# Antibody Fv against the cyclic AMP receptor protein: a design review by interface region

## Target and starting design

Target, the cyclic AMP receptor protein (shown sequence, possibly one domain): MTLPGRIAQTLLNLAKQPDAMTHPDGMQIKITRQEIGQIVGCSRETVGRILKMLEDQNLISAHGKTIVVYGTR

Starting antibody Fv, heavy chain (HC) and light chain (LC), each numbered sequentially from 1: VH: QVQLVESGGGVVQPGRSLRLSCAASGFTVSDYNMHWVRQAPGKGLEWVAIIYKSSGATYYADSVKGRFTISRDNSKNTLHLQMNSLRAEDTAIYYCARDRPSISGRPGKTGMDVWGQGTTVTVSS VL: QSVLTQPPSVSEAPRQRVTISCSGSSSNIGRTGFNWYQQFPGKAPKLLIYYNDERPSGVSDRFSGSKSGTSASLAISGLQSEDEAYYYCAAFDIGEWVHVFGGGTKLTVL

Folding the sequences together gives this model.
Amino acid sequence: MTLPGRIAQTLLNLAKQPDAMTHPDGMQIKITRQEIGQIVGCSRETVGRILKMLEDQNLISAHGKTIVVYGTR
Amino acid sequence: QVQLVESGGGVVQPGRSLRLSCAASGFTVSDYNMHWVRQAPGKGLEWVAIIYKSSGATYYADSVKGRFTISRDNSKNTLHLQMNSLRAEDTAIYYCARDRPSISGRPGKTGMDVWGQGTTVTVSS
Amino acid sequence: QSVLTQPPSVSEAPRQRVTISCSGSSSNIGRTGFNWYQQFPGKAPKLLIYYNDERPSGVSDRFSGSKSGTSASLAISGLQSEDEAYYYCAAFDIGEWVHVFGGGTKLTVL
């Protein structure tokens, strides 16, 4: 599995947890780029680039530490 | 009047290189994710490569990884595919395609909404 | 590996309805939606359906799409001879980070 695939799976898994909030387009989670980097083993800057790419793929919307994961509701 | 026009196809021997170009008009290439898609004679569509609008990151199909390089020249509004170590199985029509949505739009639903006419690459001894 | 499986061909009489199936090989495929492309012989593909069921401007409402799990379906109602073409489903695999086209389905209008 690729690095962006691992980040995407991490976000999908978090969106399934009981503390995720419902959102019209999916599930909303709170997590920082630094925390994601610690989970998948890469820099905060690399996570930032990959989150932008995940947005370009219509998988998420990210604003600060708030991430909406599409299609998970 | 949105348009994509591919060029640079031809007949080459195995092991050689070709560089394909895709000229865009009516939109800015760097505002969109851009793809190369190929189709071997009598066969279906095969995705080849993407370059992302925001990050500029590139990803490839396993069949071409390490041999092909997608790039863009924003000053000329063109997309390129450098094809090295060509093989007979690379024989195909190569299309460039624009993916939606644009960088200026909201994050949205993807789909290759503009295609060029294709350029033919034949790899033959 | 990431595969989208379509029937090689389907056929139906004019004015009838036909469906074309598209089955994904894993749970990682199609999470960002399924697209459908129409291709006439000698022509470039055309986006017909995106994100499972959305129609681009200029596409007839005789074309509709749906998704169920890792599978998708294209329906064409009121079949016309002009609908004879190849139809490809497409999706993204989030695990392998690749785009995938189905093998294509040739539609024949009888």

Everything below is computed, not measured: the structures are modelled, and a structure prediction model's view of the interface, not an assay, decides how each design fares.

## LC Phe92 beside target Gln57

The first design carries LC F92P. Phe92 sits in the third LC loop, where its aromatic ring lies against target Gln57. Put simply, F92P is predicted to make this binder stick to the target far less tightly, so the starting design remains the best so far. The model no longer places Pro92 with confidence, so its contacts can't be read. A likely factor is the loss of the flat, aromatic surface that covers Gln57.

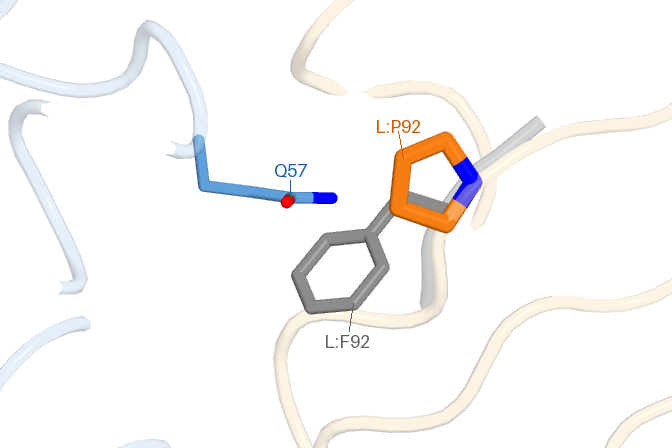
Close-up of LC F92P near target Gln57, with the old side chain in gray, the new one in orange and the target in blue. The close-ups each come from a single predicted structure, whose polar contacts are dashed; only those that persist from model to model count as bonds in the text.

## The second HC loop and LC Gly95

The next design carries HC S54P. Ser54, in the second HC loop, hydrogen-bonds to target Asp56 through both its backbone and its side chain. With S54P, the association of this binder with the target is predicted to deteriorate sharply, and the mutation is dropped. Pro54 only grazes Asp56. HC Asn33 also loses its bond to Asp56, while the third HC loop gains backbone bonds to target Asn58 and Tyr70. Proline has no hydroxyl to replace serine's, which probably explains part of the loss.

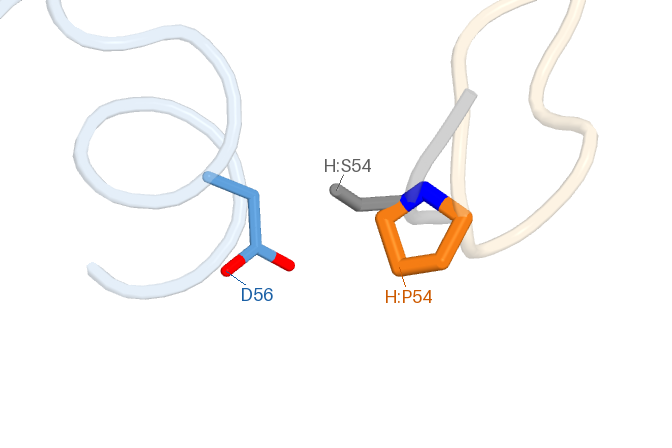
Close-up of HC S54P near target Asp56, with the old binder laid onto the new pose.

Next comes a pair, HC I50V + LC G95K. HC Ile50 has only slight contact with target Gln57. LC Gly95, in the third LC loop, makes backbone hydrogen bonds with target Thr2. I50V + G95K on the target: probable impairment, according to the model, and neither mutation is kept. Val50 has no steady contact. Lys95 rests on target Met1 and keeps only part of the bonding to Thr2. Placing a charged side chain by a nonpolar methionine may be unhelpful, but the pair can't be split into separate effects.

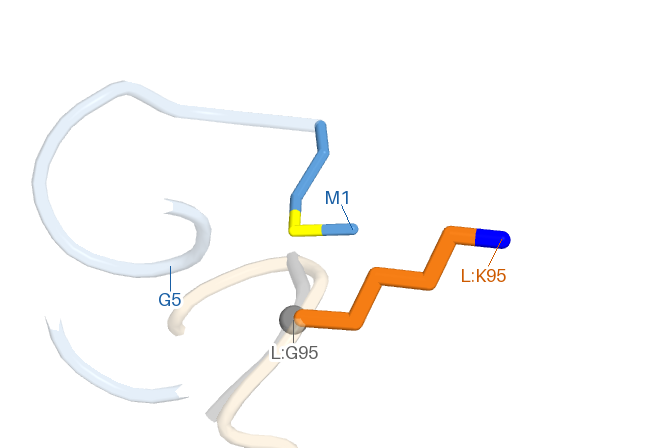
Close-up of LC G95K, with target Met1 and Gly5 drawn.

HC Y52T changes another residue of the second HC loop. Tyr52 covers target Met53, Asp56 and Gln57, and hydrogen-bonds to Gln57. Y52T is likely, relative to the best design so far, detrimental to binding the target, again as a prediction; the starting design stands. Thr52 touches only Asp56, and the neighboring Ser54 loses its bonds to that residue. New contacts appear, including a salt bridge from HC Arg106 to target Asp25, but they don't seem to compensate. Threonine is smaller and has no aromatic ring, which fits the lost coverage.

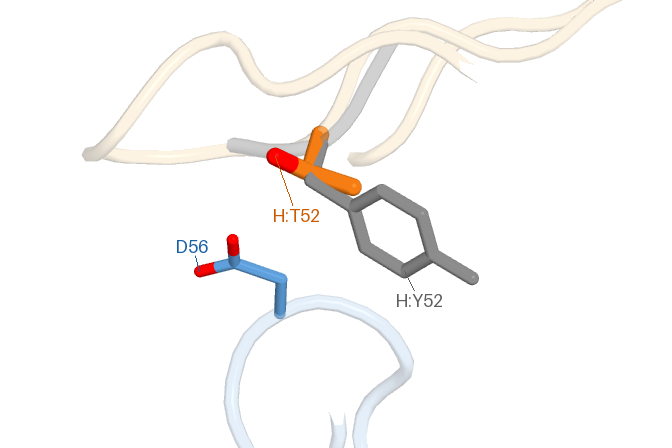
Close-up of HC Y52T near target Asp56, with the old binder laid onto the new pose.

## HC Asn33, HC Tyr52 and the third LC loop

This design combines HC N33S + LC F92I. Asn33, in the first HC loop, uses its side chain to hydrogen-bond to the backbone of target Asp56, while Phe92 covers target Gln57. The N33S + F92I variant's predicted binding to the target underperforms the best design so far by a wide margin, and both mutations are left behind. Neither new residue is placed confidently. Serine is shorter than asparagine and isoleucine isn't aromatic, so either change could contribute.

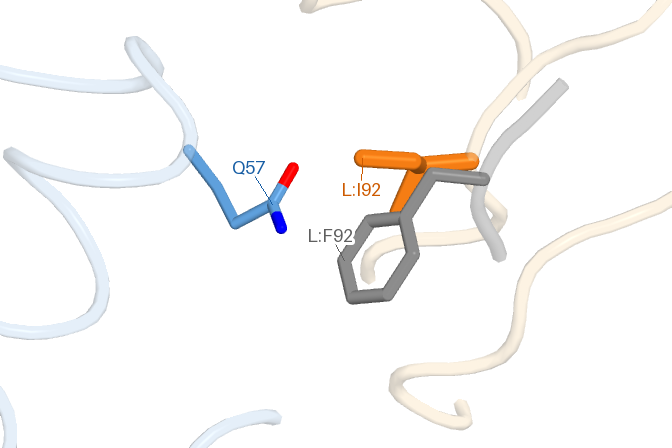
Close-up of LC F92I near target Gln57.

HC Y52R + LC F92L revisits two positions together: Tyr52, with its broad contact on target Met53, Asp56 and Gln57, and Phe92 on Gln57. Put simply, the pair is predicted to make this binder stick to the target much less tightly, and the starting design is retained. Again the model gives no reliable placement for either new side chain. Both mutations remove an aromatic ring, a plausible common cost, though their shares are unknown.

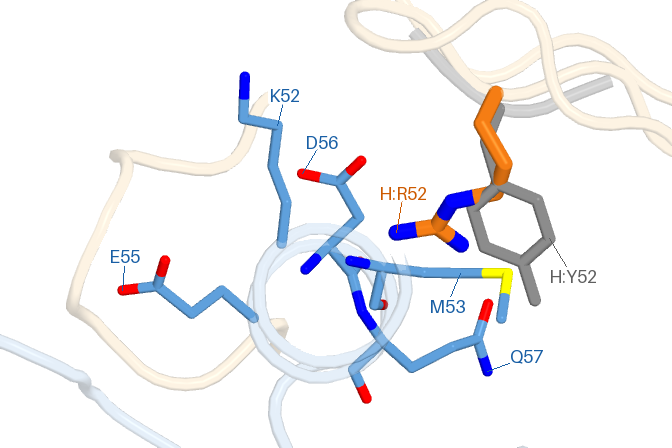
Close-up of HC Y52R laid onto the earlier design's pose, with target Lys52, Met53, Glu55, Asp56 and Gln57 drawn.

The following design has HC P107I + LC W97I. Pro107, in the third HC loop, lightly touches target Asn58 and Tyr70. Trp97, in the third LC loop, spreads over target Thr2, Pro4, Gly5, Met53, Leu54 and Gln57. With P107I + W97I, the association of this binder with the target is predicted to deteriorate badly; neither mutation goes forward. The new contacts are too uncertain to interpret. Isoleucine is nonpolar but much smaller than tryptophan, so lost coverage is a reasonable suspicion, not an isolated cause.

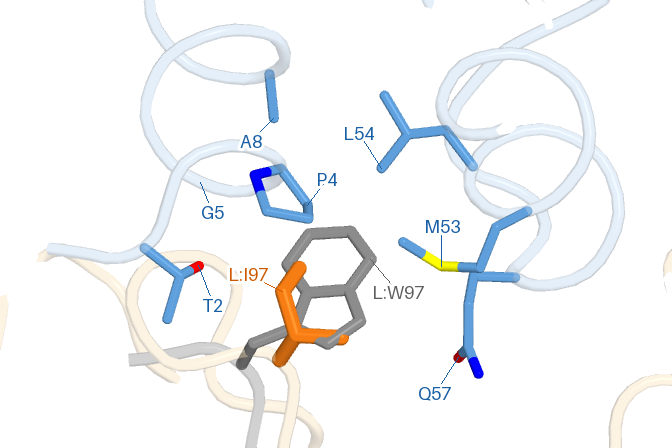
Close-up of LC W97I, with target Thr2, Pro4, Gly5, Ala8, Met53, Leu54 and Gln57 drawn.

HC Y52P + LC F92L keeps the leucine but puts proline at HC position 52, in place of the tyrosine that covers Met53, Asp56 and Gln57. Y52P + F92L on the target: probable large impairment, as modelled, with no change to the best design so far. Here Leu92 still touches Gln57, but Pro52 reaches only Asp56. The binder shifts on the target, and Ser54 loses its bonds to Asp56. Proline can't replace tyrosine's hydrogen bond to Gln57, which may be part of the cost.

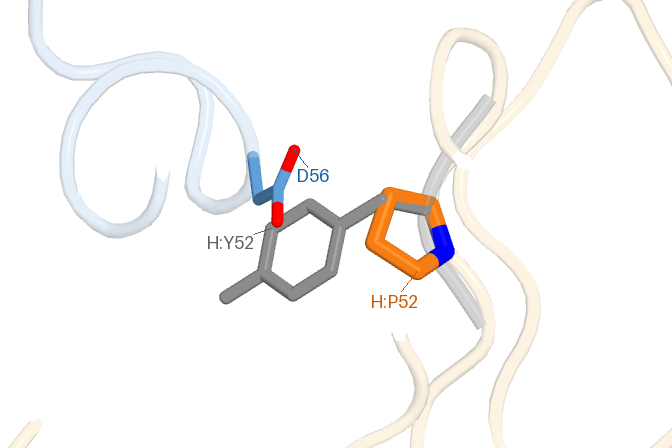
Close-up of HC Y52P near target Asp56, with the old binder laid onto the new pose.

HC N33I + LC F92L replaces the asparagine that bonds to the backbone of target Asp56, along with the phenylalanine on Gln57. The pair is likely, relative to the best design so far, strongly detrimental to binding the target, by the model's estimate, and is set aside. Ile33 lies against Asp56 and Gln57, while Leu92 hardly meets Gln57. Isoleucine's side chain can't hydrogen-bond, so contact alone may not replace what asparagine provides.

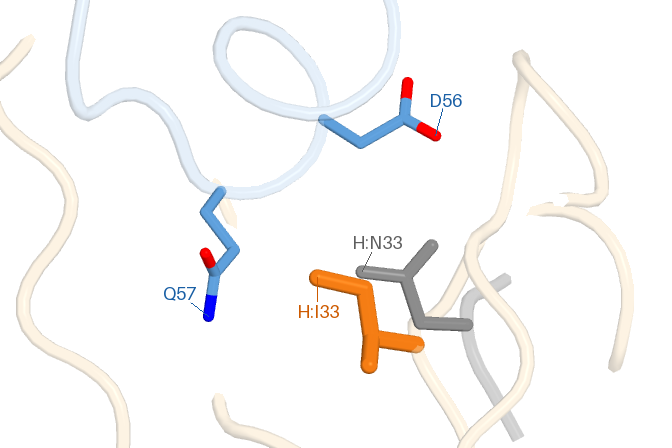
Close-up of HC N33I, with target Asp56 and Gln57 drawn.

## HC position 57, the third HC loop and LC position 31

HC A57M alters the second HC loop where Ala57 has only glancing contact with target Met53. The A57M variant's predicted binding to the target outperforms the best design so far, so Met57 is carried into every later design. It now rests firmly on Met53. HC Ser55 also gains contact with Met53, and LC Ile94 with target Ala8. The likely reason is simple: a longer nonpolar side chain meets a nonpolar residue that alanine barely reaches.

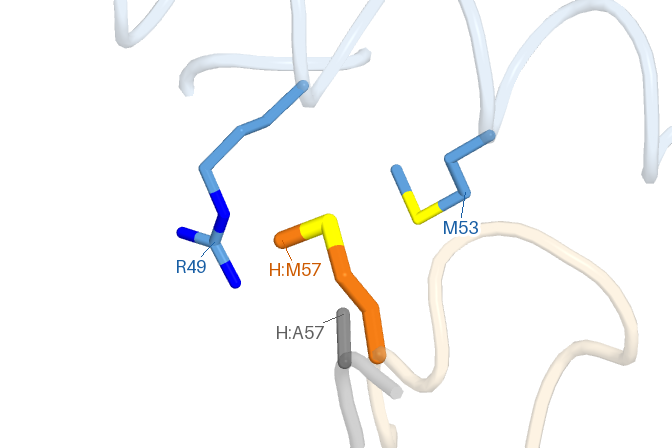
Close-up of HC A57M, with target Arg49 and Met53 drawn.

On that background comes HC R106N + LC F92G. Arg106, in the third HC loop, hydrogen-bonds to target Tyr70 through its backbone, and Phe92 still covers Gln57. Put simply, the pair is predicted to make this binder stick to the target far less tightly, and the A57M design remains the best so far. Neither new residue has a dependable position. Glycine has no side chain to cover Gln57, a likely but unisolated contribution.

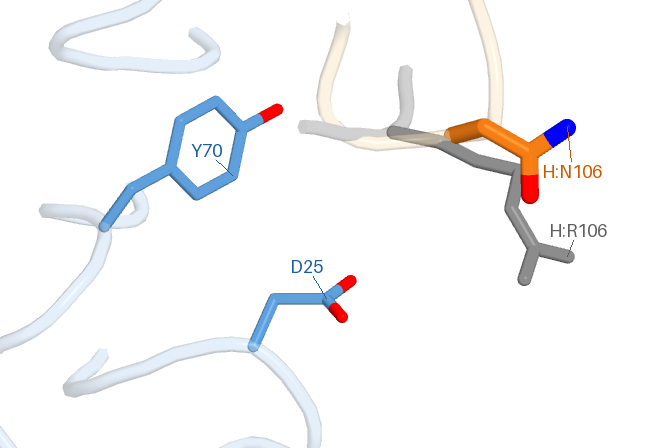
Close-up of HC R106N, with target Asp25 and Tyr70 drawn.

HC S104P changes a residue in the third HC loop that has no steady contact with the target. With S104P, the association of this binder with the target is predicted to hold at about the same level. The mutation isn't adopted on its own. Pro104 makes no steady contact either, which fits the lack of a clear effect.

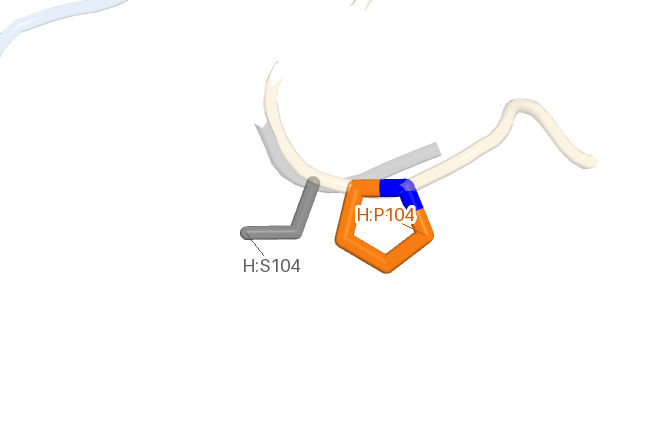
Close-up of HC S104P, with no target residue near enough to be drawn.

HC S104P + LC R31Y pairs that same proline with a change in the first LC loop, where Arg31 rests on target Leu12. S104P + R31Y on the target: probable improvement, according to the model, and both mutations join A57M in the best design so far. Tyr31 touches Leu12 and target Gly71, and its side chain hydrogen-bonds to the backbone of Tyr70. Pro104 now touches Tyr70 too. Because S104P alone is roughly neutral, the gain points toward R31Y, though cooperation remains possible. An uncharged aromatic residue plausibly suits Leu12 better than arginine does.

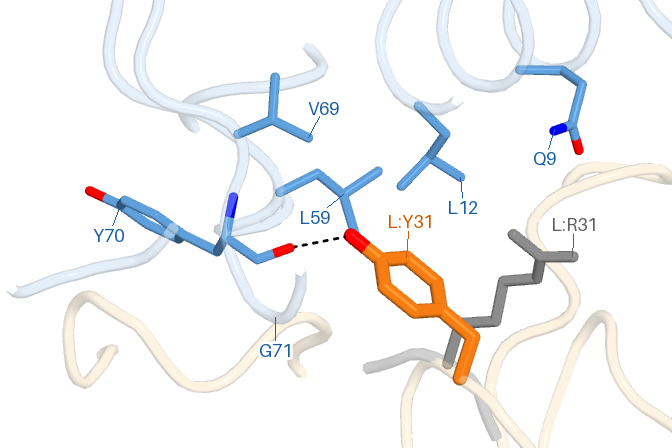
Close-up of LC R31Y, with target Gln9, Leu12, Leu59, Val69, Tyr70 and Gly71 drawn.

## Target Asp56 and LC Trp97

HC N33K + S55R changes two residues near target Asp56. Asn33 bonds to its backbone; Ser55 hydrogen-bonds to Asp56 and touches target Lys52 and Met53. The pair is likely, relative to the best design so far, detrimental to binding the target, as a prediction, and is not kept. Lys33 preserves the bond to the Asp56 backbone, but Arg55 loses Ser55's bonds and only skims Gly48, Arg49 and Lys52. Positive charge near Arg49 and Lys52 is a plausible problem.

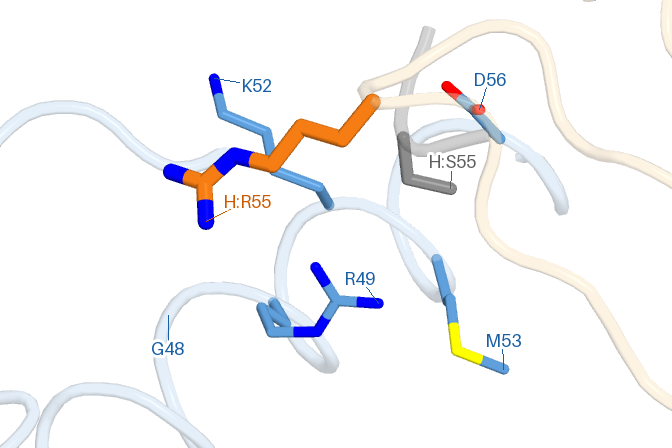
Close-up of HC S55R, with target Gly48, Arg49, Lys52, Met53 and Asp56 drawn.

HC R106Y + LC W97Y changes Arg106, whose backbone now bonds to target Asn58, and Trp97, which covers Thr2, Pro4, Met53, Leu54, Gln57 and Leu59. The R106Y + W97Y variant's predicted binding to the target underperforms the best design so far by a large margin, so neither mutation is carried forward. Tyr106 keeps the backbone bond. Tyr97 gains a hydrogen bond to the Met53 backbone but loses Thr2, Gln57 and Leu59. Tyrosine's smaller ring system may explain that narrower coverage.

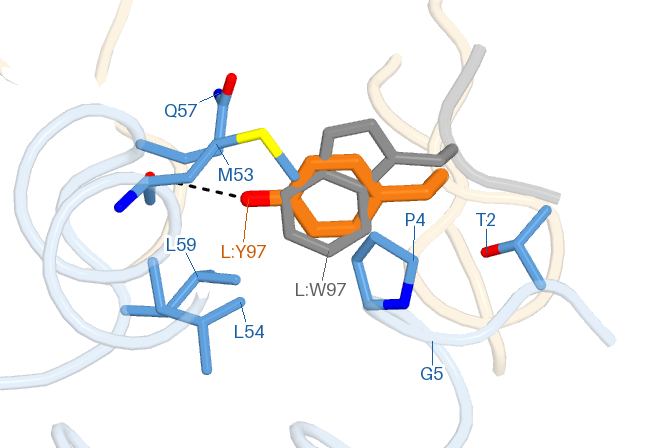
Close-up of LC W97Y, with target Thr2, Pro4, Gly5, Met53, Leu54, Gln57 and Leu59 drawn.

## The overall best design

The overall best design combines HC A57M, HC S104P and LC R31Y. Its binding is predicted to be far better than the starting design's.

Best design, HC and LC: VH: QVQLVESGGGVVQPGRSLRLSCAASGFTVSDYNMHWVRQAPGKGLEWVAIIYKSSGMTYYADSVKGRFTISRDNSKNTLHLQMNSLRAEDTAIYYCARDRPSIPGRPGKTGMDVWGQGTTVTVSS VL: QSVLTQPPSVSEAPRQRVTISCSGSSSNIGYTGFNWYQQFPGKAPKLLIYYNDERPSGVSDRFSGSKSGTSASLAISGLQSEDEAYYYCAAFDIGEWVHVFGGGTKLTVL

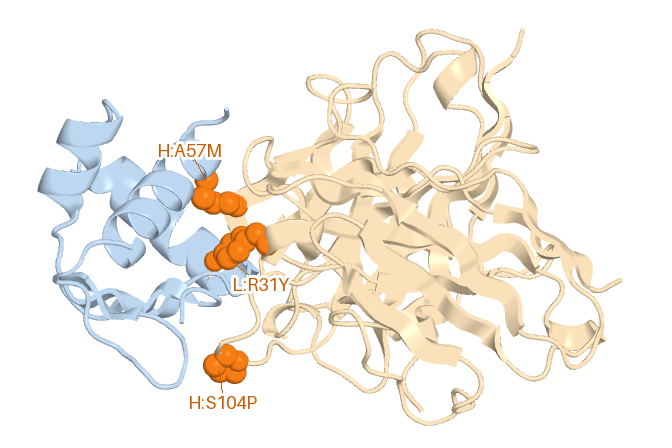
The whole final complex, with the target in pale blue, the binder in pale orange and the side chains that differ from the start as orange spheres.

## What this target wants from a binder

The predictions favor a polar cluster around target Asp56. HC Ser54 should stay small and able to hydrogen-bond; proline there is costly. Ser55 does similar work, and arginine looks unpromising, though it was tried only alongside N33K. At HC position 33, a side chain that can reach the Asp56 backbone seems sensible, but every replacement came with another mutation.

Around that cluster, the predictions favor broad aromatic side chains. HC Tyr52 covers Met53, Asp56 and Gln57, and threonine alone weakens the predicted binding. LC Phe92 belongs on Gln57: proline alone is very costly, and no paired replacement helps. LC Trp97 spans the target's N-terminal segment and the Met53–Leu59 stretch; smaller replacements look poor, though never tested alone.

Nonpolar reach pays at HC position 57, where methionine meets Met53. Tyrosine at LC position 31 appears to suit Leu12 and the Tyr70 backbone, with some doubt because S104P accompanies it. LC Gly95 is best left as glycine to preserve its backbone bonds to Thr2, although the evidence against lysine is also shared with another mutation. HC position 104 seems tolerant of proline. The main things to avoid are trimming the aromatic residues, removing the hydrogen bonds to Asp56, and adding positive charge beside Arg49 and Lys52.